# Antibody Fv substitutions against an archaeal DUF86 domain-containing protein

Target, a DUF86 domain-containing protein (residues unprefixed): MSERSISMYLADMLEAVDRICDYTSEMKYSSFSENDMVVDAVLRNLEVLGEAARYVPSETRNKYAEIPWTSLVGLRNIVIHHYHGVDLENIWQIARKDLPPLRKILKAALAEQE

Starting Fv (heavy chain H: and light chain L:, each numbered sequentially): VH: QVQLVQSGAEVKKPGASVKVSCRASGYTSTRSLLHWVRQAPGQGLEWMGWSVPKRGLINYTQKFQGRVTLTTDTSINTAYMELSRLRPDDTAVYYCARLVILRGGTEVLDPWGQGTLVTVSS VL: QSVLTQPPSASGSPGQSVTISCTGTSNEVAFSDYISWYQHHPGKAPKLMIYEVSKRHSGVPDRFSGSKSGNTASLTVSGLQAEDEADYYCNSVGFTNRQVFGGGTKLTVL

Backbone model:
């Protein structure tokens, strides 16, 4: 039962990462920064990603320490506290550089939990 | 309690390679994320990267990518970091450190190995 | 590109207090609760002292304390003792577990 809950949070994290990667694929930063709908979709999924990460207990976080738990949990605060002053270049770097490697890591962790 | 014990000092010539070991006791550290940090003489701590030895995952800064090779011997709970194509400015004390996530979600480096001095001289 | 800035040295007499600063960007310090301090005696393994800005690690004397204001984190060593003479590093965690260290502060006990 508790392992099912952990699997659900990991799956939610993976889905959020997948959506962000899909939304920003085939784009350049200039297209991203001028597309309010894509920006809002990415920000929403960053909040979902951080929220799901918050529910994963420290024992599981230590088992998968390659997942950047502190950074992920902190995303929600960054987005919320800086909504009107969000640094879109930073969000773009997260979406295009930092999150894609996390897909493979999350897939492997989820497969281990099943 | 977890301890990380590193291999002894090495003296190398430019162009050679060095292999630093990091052996864990008291916990399964080859399953843990290990950070590698070095300190050149008179300098501060320079983060090199991290690895998860059991999973073969690595993430090193661009400065070290292509020169770092990770291997492991799980029978003795030991990770190895090999740095190739050594230069004199690679002279430093090299540390391994375990990433642990404390209650409340804070990521910290605890414990650290005692350090391995690598001297590269021509 | 981001480096946490620390003074290169600090000093105090036995029994006094010394404060070591660590200044970074808003993302590294002001908006982060994940600031740590490490003590390093030359020739030994670095040792975790403070985590989560102000929490002492197990076995660390209560004369070590941490705080944060704006873009500056601070380590205060009160009741200074000879064994406190060491290098002190602040640390913040970036994305993908990237570790950002300060340049280090050599604390001298006079």
């Amino acid at each position: 039962m508790s392992e099912r809950s952990i699997s659900m949070y990991l799956a939610d994290m993976l889905e959020a990462v997948d959506r962000i990667c899909d939304y920003t694929s085939e784009m350049k930063y200039s297209s991203f920064s001028e597309n309010d709908m894509v920006v809002d979709a990415v920000l929403r999924n960053l909040e979902v990603l951080g929220e799901a990460a918050r529910y994963v207990p420290s024992e599981t976080r230590n088992k998968y320490a390659e997942i950047p738990w502190t950074s992920l949990v902190g995303l929600r605060n960054i987005v919320i506290h800086h909504y009107h002053g969000v640094d879109l270049e930073n969000i773009w770097q997260i979406a295009r550089k930092d999150l894609p490697p996390l897909r493979k890591i999350l897939k492997a962790a989820l497969a281990e939990q099943e | 309690q977890v301890q990380l014990v590193q291999s002894g000092a090495e003296v190398k010539k430019p162009g050679a390679s060095v292999k630093v070991s990091c052996r864990a006791s008291g916990y399964t550290s080859t399953r843990s994320l290990l950070h590698w940090v070095r300190q050149a003489p008179g300098q501060g701590l320079e983060w090199m990267g991290w690895s998860v030895p059991k999973r073969g995952l690595i993430n090193y800064t661009q400065k070290f990518q292509g020169r770092v090779t990770l291997t492991t011997d799980t029978s003795i709970n030991t990770a190895y970091m090999e740095l190739s194509r050594l230069r004199p400015d690679d002279t430093a004390v090299y540390y391994c450190a375990r990433l642990v996530i404390l209650r409340g979600g804070t990521e910290v480096l605890d414990p650290w190995g005692q350090g391995t001095l690598v001297t590269v001289s021509s | 590109q981001s480096v946490l800035t620390q003074p290169p040295s600090a000093s105090g007499s036995p029994g006094q207090s010394v404060t070591i600063s660590c200044t970074g960007t808003s993302n590294e310090v002001a908006f982060s609760d994940y600031i740590s301090w490490y003590q390093h005696h030359p020739g030994k393994a670095p040792k975790l002292m403070i985590y989560e800005v102000s929490k002492r690690h197990s076995g660390v004397p209560d004369r070590f304390s941490g705080s944060k204001s704006g873009n500056t984190a601070s380590l205060t060593v009160s009741g200074l003792q000879a064994e406190d003479e060491a290098d002190y590093y602040c640390n913040s965690v970036g994305f993908t577990n990237r570790q950002v260290f300060g340049g280090g502060t050599k604390l001298t006990v006079l």

All structures and binding outcomes here were predicted by computer, and none was measured.

## Heavy-chain loops along target residues 58–70

The first design carried H:R31Y in CDR-H1, where the arginine had no persistent contact with the target. The modelled interaction got stronger, and this design became the current lead. H:Tyr31 packed against Lys63, while H:Arg55 stopped packing on Glu66. An aromatic ring can lie along a lysine's hydrocarbon stem, and probably suited this neighbour better than another positive charge.

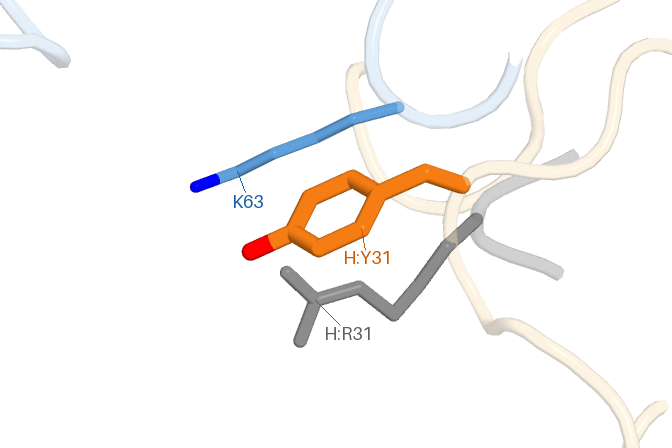
H:R31Y beside Lys63, with the old side chain in gray, the new one in orange and the target in blue. Throughout, dashed lines are the polar contacts of just the one model drawn; some don't hold up in repeat predictions, and the text doesn't count them.

H:E107L replaced a CDR-H3 glutamate that packed on Thr70 and hydrogen-bonded to both Thr70 and the Trp69 backbone. This weakened the modelled interaction, and the substitution was dropped. Leucine kept the packing but neither bond, and the L:Phe31 backbone also lost its bond to Asn77. The site seemed to prefer a polar side chain.

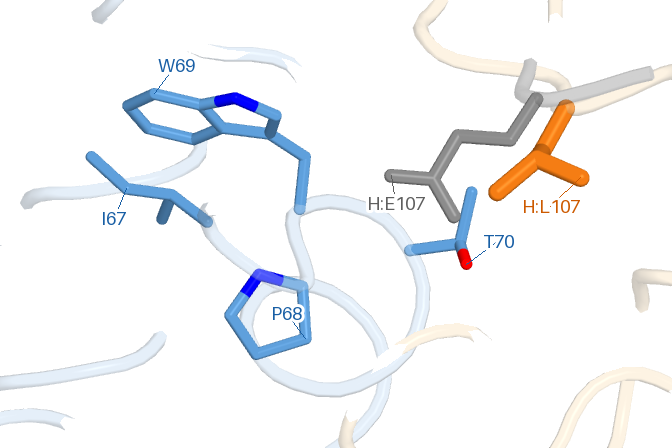
H:E107L with Ile67, Pro68, Trp69 and Thr70.

Also in CDR-H3, H:L102I changed a leucine that only grazed Ser58. The modelled interaction came out weaker, so leucine stayed. Isoleucine was just as peripheral, but H:Ile101 lost its packing on Ala65, while H:Glu107 gained a backbone bond to Thr70. Branching close to the backbone may have shifted the loop.

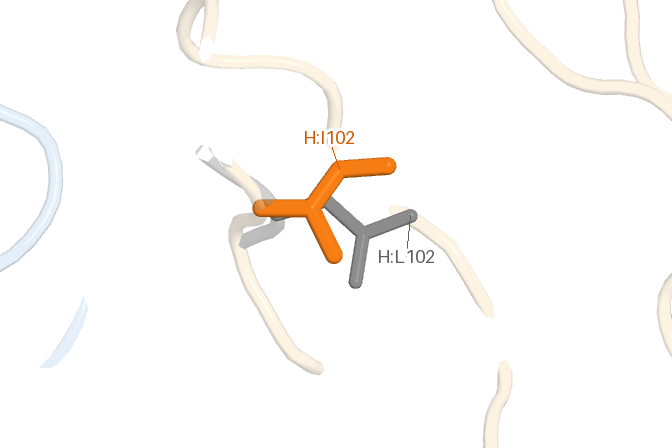
H:L102I, with no target residue near enough to be drawn.

## Light-chain loops and the helical surface

L:F31R + L:G94D + L:F95Q altered CDR-L1 and CDR-L3 together. L:Phe31 had packed on Asn77 and His81, with a backbone bond to Asn77. The backbones of L:Gly94 and L:Phe95 had bonded to Ser71, and the L:Phe95 ring had lain against Pro68, Ser71, Leu75, Ile94 and Asp98.

The modelled interaction was far weaker, and all three were discarded. The complex could not be placed reliably, so no new contacts could be read. Taking a ring off a largely hydrophobic patch was a plausible cause, though the substitutions were not separated.

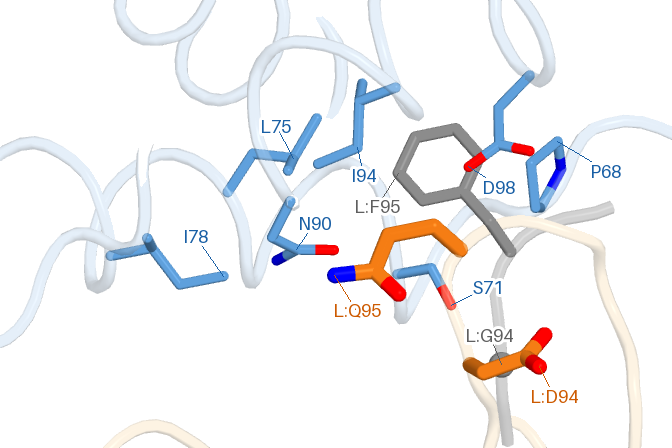
L:F95Q and L:G94D with target residues including Pro68, Ser71, Leu75, Ile94 and Asp98.

In CDR-L1, L:S32T + L:Y34F changed a serine with no lasting contact and a tyrosine that rested on Thr70. The modelled interaction was essentially unchanged, and the current lead stood. L:Thr32 found no partner, L:Phe34 still packed on Thr70, and the L:Phe31 backbone bond to Asn77 disappeared. The tyrosine hydroxyl appeared dispensable.

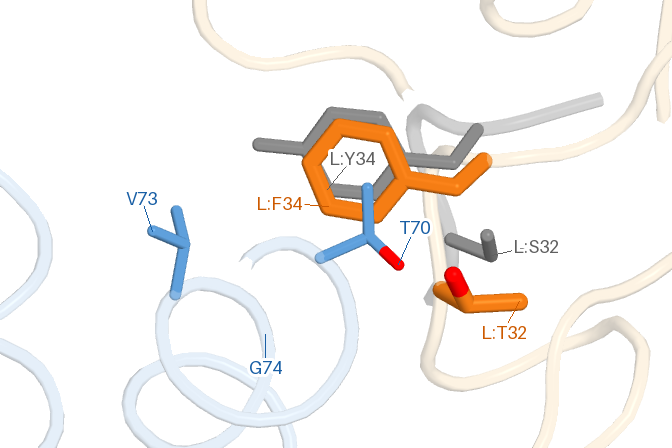
L:Y34F and L:S32T with Thr70, Val73 and Gly74.

L:F31K on its own removed the ring that lay against Asn77 and His81. The modelled interaction held about level, and lysine was not adopted. It only brushed Asn77, Ile78 and Asn90, without the backbone bond, which suggested that the phenylalanine's contacts contributed little.

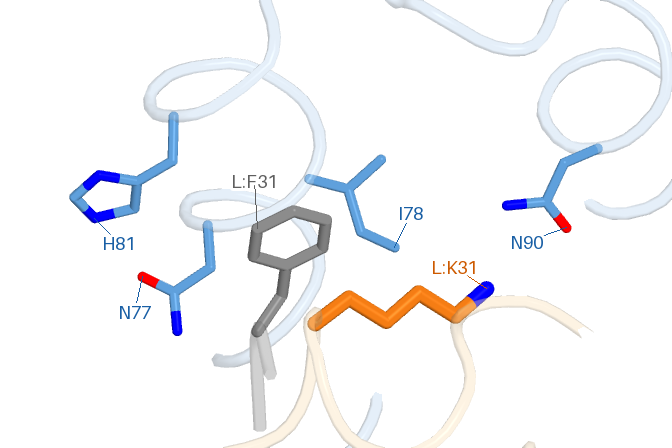
L:F31K with Asn77, Ile78, His81 and Asn90.

L:F95W enlarged the CDR-L3 ring that sat on Pro68, Ser71, Leu75, Ile94 and Asp98. A stronger modelled interaction made this design the current lead. Tryptophan kept those neighbours and also reached Leu72 and Leu99. The broader indole probably covered the hydrophobic patch more fully, outweighing the loss of the backbone bonds from L:94 and L:95 to Ser71.

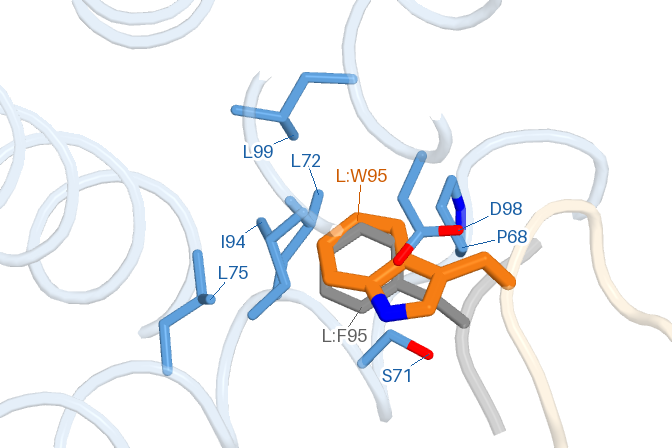
L:F95W with Pro68, Ser71, Leu72, Leu75, Ile94, Asp98 and Leu99.

## Around Thr70 and His81

H:T106G removed a CDR-H3 side chain that made only glancing contact with Thr70. The modelled interaction strengthened, and the design took over as the current lead. Glycine had no stable contact, so the contacts did not explain the gain. Shedding a branched side chain may have let the loop settle more easily.

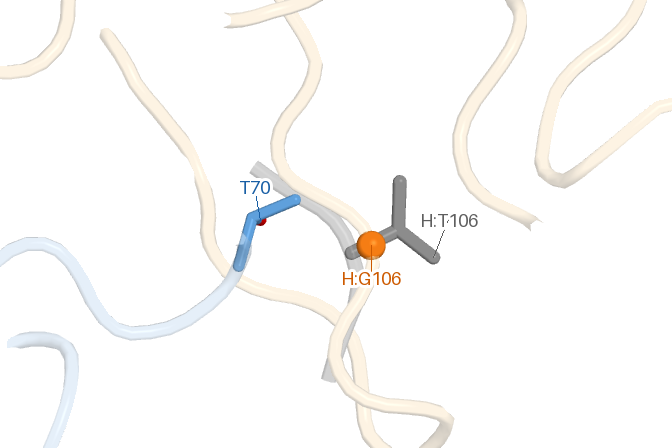
H:T106G beside Thr70.

L:F31Y added a hydroxyl to a ring that now packed on Ile78 and His81, with its backbone bonded to Asn77. This made no appreciable difference to the modelled interaction, and phenylalanine was retained. Tyrosine reproduced the same contacts, and its hydroxyl apparently had nothing to pair with.

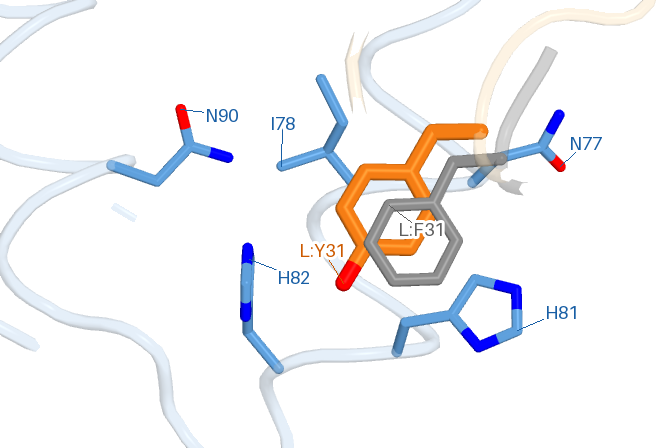
L:F31Y with Asn77, Ile78, His81, His82 and Asn90.

H:E107L + L:F31S replaced that same phenylalanine along with the glutamate, which in the current lead only packed on Thr70. The modelled interaction got weaker, and neither was kept. H:Leu107 still packed on Thr70, L:Ser31 merely skimmed Gly74, Asn77 and Ile78, and H:Leu33 gained contact with Glu66. Leucine's earlier result made it the likelier cause, although here it had displaced no hydrogen bond.

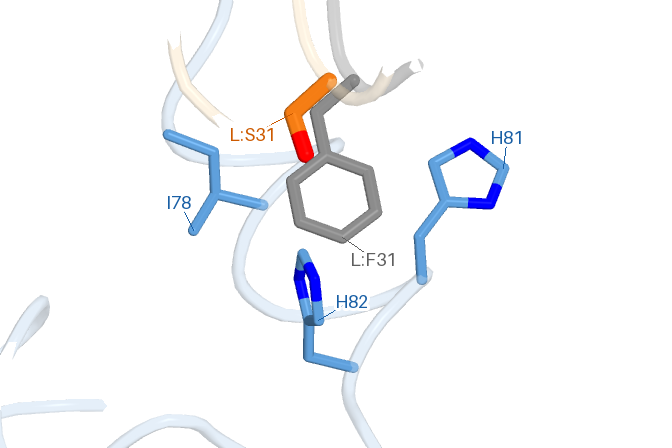
L:F31S with Ile78, His81 and His82.

## The Tyr64–Pro68 loop and its flanking helices

H:L57Y + L:Y34F paired a change to the CDR-H2 leucine on Glu66 with another try at the CDR-L1 tyrosine on Thr70. Together they strengthened the modelled interaction, and both entered the current lead. H:Tyr57 spanned Glu66 and Ile105, and L:Phe34 touched Val73 as well as Thr70. H:Val52 and H:Arg55 also packed on Glu66, and the L:Gly94 bond to Ser71 returned. Both rings reached extra hydrophobic surface. The earlier neutral pair containing L:Y34F hinted that H:Tyr57 mattered more, but it was never tested alone.

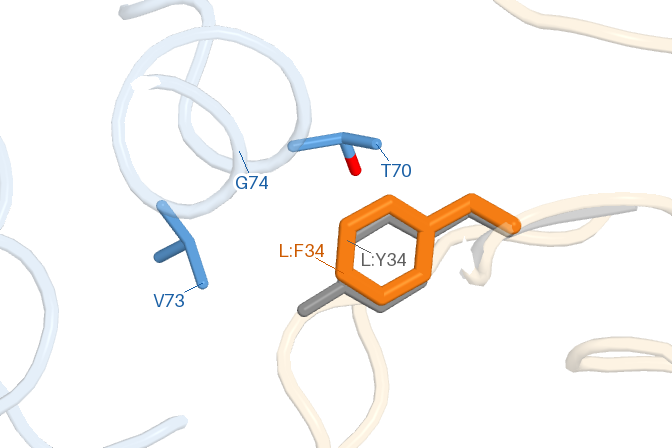
L:Y34F with Thr70, Val73 and Gly74.

H:I101V trimmed one carbon from a CDR-H3 residue that packed on Arg61, Asn62, Ala65 and Trp69 and bonded to Asn62 through its backbone. The modelled interaction became much weaker, so isoleucine remained. Valine held on to Arg61 and Asn62 and touched Ser58, but no longer reached Ala65 or Trp69. The H:Gly105 bond to Thr70, the L:Gly94 bond to Ser71 and the H:Val52 packing also went, though H:Glu107 gained a bond to the Thr70 backbone. Isoleucine's extra length probably filled a recess and steadied the surrounding loops.

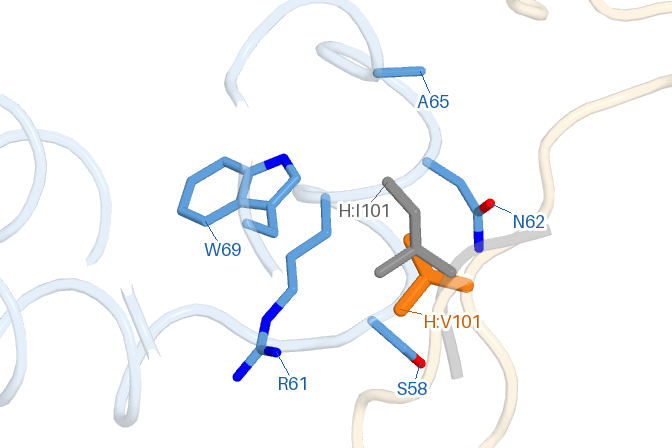
H:I101V with Ser58, Arg61, Asn62, Ala65 and Trp69.

Next came H:V52Q + H:L102E + H:E107S. The valine had packed on Glu66, the leucine had grazed Ser58 and Arg61, and the glutamate had both packed on and bonded to Thr70. With a stronger modelled interaction, this design became the current lead.

H:Gln52 hydrogen-bonded to Glu66, H:Ser107 bonded to Thr70 through both side chain and backbone, and H:Glu102 stayed marginal. Further bonds joined the H:Arg103 backbone to Arg61, L:Asn27 to Asp87 and L:Trp95 to Asp98, while H:Arg55 again stopped packing on Glu66. Better polar pairing was a likely reason, but no single substitution could be credited.

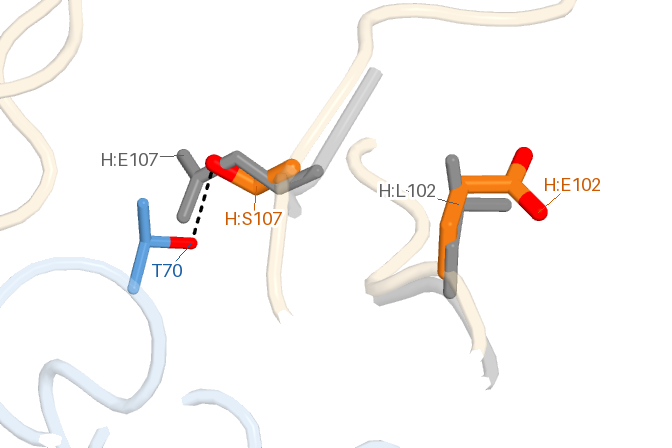
H:E107S and H:L102E, with Thr70 drawn from the target.

H:R55Y + H:S107T + L:F31T changed the serine bonded to Thr70, the phenylalanine on His81 and a CDR-H2 arginine. That arginine had formed salt bridges with Glu66 and Glu112, bonded to the Lys63 backbone and packed on Tyr64. The modelled interaction weakened sharply, and the set was rejected.

H:Tyr55 had only a hydrogen bond to Glu112, H:Thr107 kept just its backbone bond, and L:Thr31 packed on Ile78 and His81. Losing the positive charge between two glutamates seemed the main cost, though the other substitutions could have contributed.

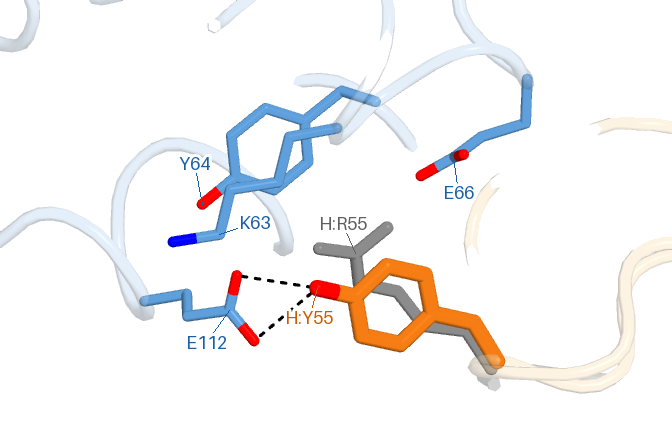
H:R55Y with Lys63, Tyr64, Glu66 and Glu112.

## CDR-L3 and CDR-H3 beside the Trp69–Leu75 helical stretch

L:W95Y exchanged the indole that covered Pro68, Ser71, Leu72, Leu75, Ile94, Asp98 and Leu99 and hydrogen-bonded to Asp98. The result was a weaker modelled interaction, and tryptophan stayed. Tyrosine packed only on Ser71, Ile94 and Asp98, with a backbone bond to Ser71. The bond to Asp98 was gone, as was that from H:Arg103 to Arg61. The smaller ring probably left too much of the patch uncovered.

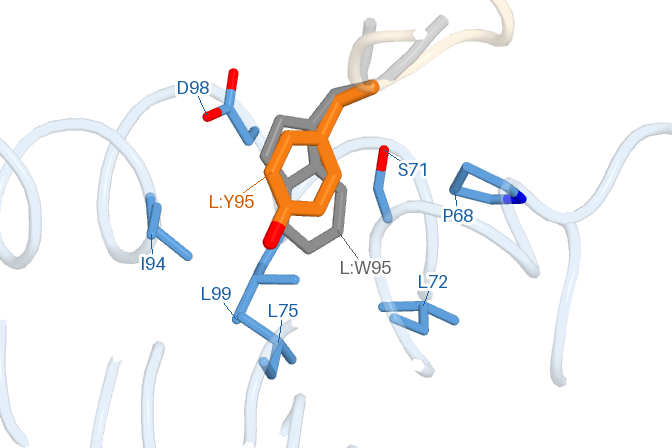
L:W95Y with Pro68, Ser71, Leu72, Leu75, Ile94, Asp98 and Leu99.

H:G106S put a small side chain on the glycine, which by then lightly touched Thr70. The modelled interaction stayed much the same, and glycine was kept. Serine made equally faint contact, and L:Asp33 lost a bond to Asn77. The position seemed to tolerate small, unbranched residues.

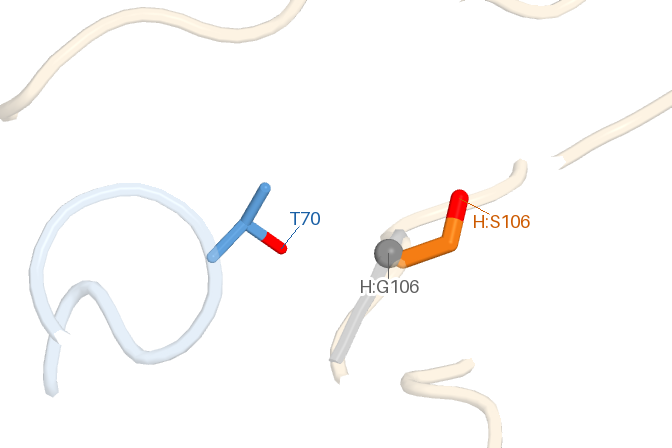
H:G106S beside Thr70.

## The assembled interface

The best design was the lead obtained with H:V52Q + H:L102E + H:E107S, which also carried H:R31Y + H:L57Y + H:T106G + L:Y34F + L:F95W. Its modelled interaction was far stronger than that of the starting Fv, and its interface was predicted with confidence.

Final Fv: VH: QVQLVQSGAEVKKPGASVKVSCRASGYTSTYSLLHWVRQAPGQGLEWMGWSQPKRGYINYTQKFQGRVTLTTDTSINTAYMELSRLRPDDTAVYYCARLVIERGGGSVLDPWGQGTLVTVSS VL: QSVLTQPPSASGSPGQSVTISCTGTSNEVAFSDFISWYQHHPGKAPKLMIYEVSKRHSGVPDRFSGSKSGNTASLTVSGLQAEDEADYYCNSVGWTNRQVFGGGTKLTVL

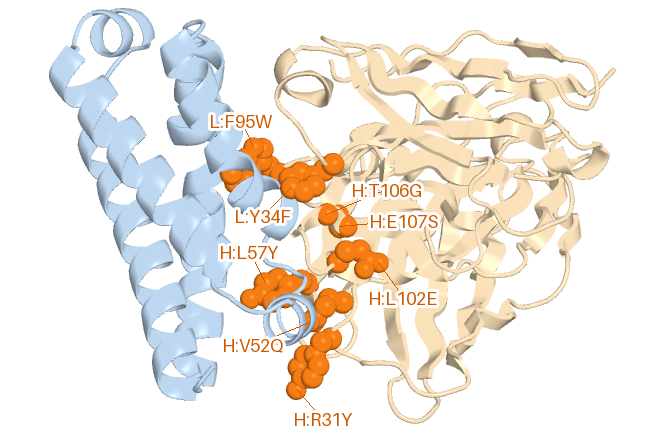
The whole final complex, with the target in pale blue, the binder in pale orange and side chains that differ from the start as orange spheres.

The predictions favored two well-filled hydrophobic sites. Tryptophan at L:95 covered the patch formed by Pro68, Leu72, Leu75, Ile94 and Leu99, and bonded to Asp98. Isoleucine at H:101 reached Ala65 and Trp69. Smaller side chains fared worse at both, so trimming either was a change to avoid.

Around Glu66, the favored arrangement had arginine at H:55 bridging to Glu112, glutamine at H:52 as a hydrogen-bond partner and tyrosine at H:57 extending to Ile105, though the evidence for each came from combined substitutions. Tyrosine at H:31 suited Lys63. Near Thr70, the predictions favored a polar residue such as serine at H:107 and glycine or serine at H:106, with phenylalanine accommodated at L:34.

They argued against leucine at H:107, against the branched threonine at H:106 and isoleucine at H:102, and, less directly, against removing the charge at H:55. L:31 accepted lysine or tyrosine with little change and offered no predicted gain.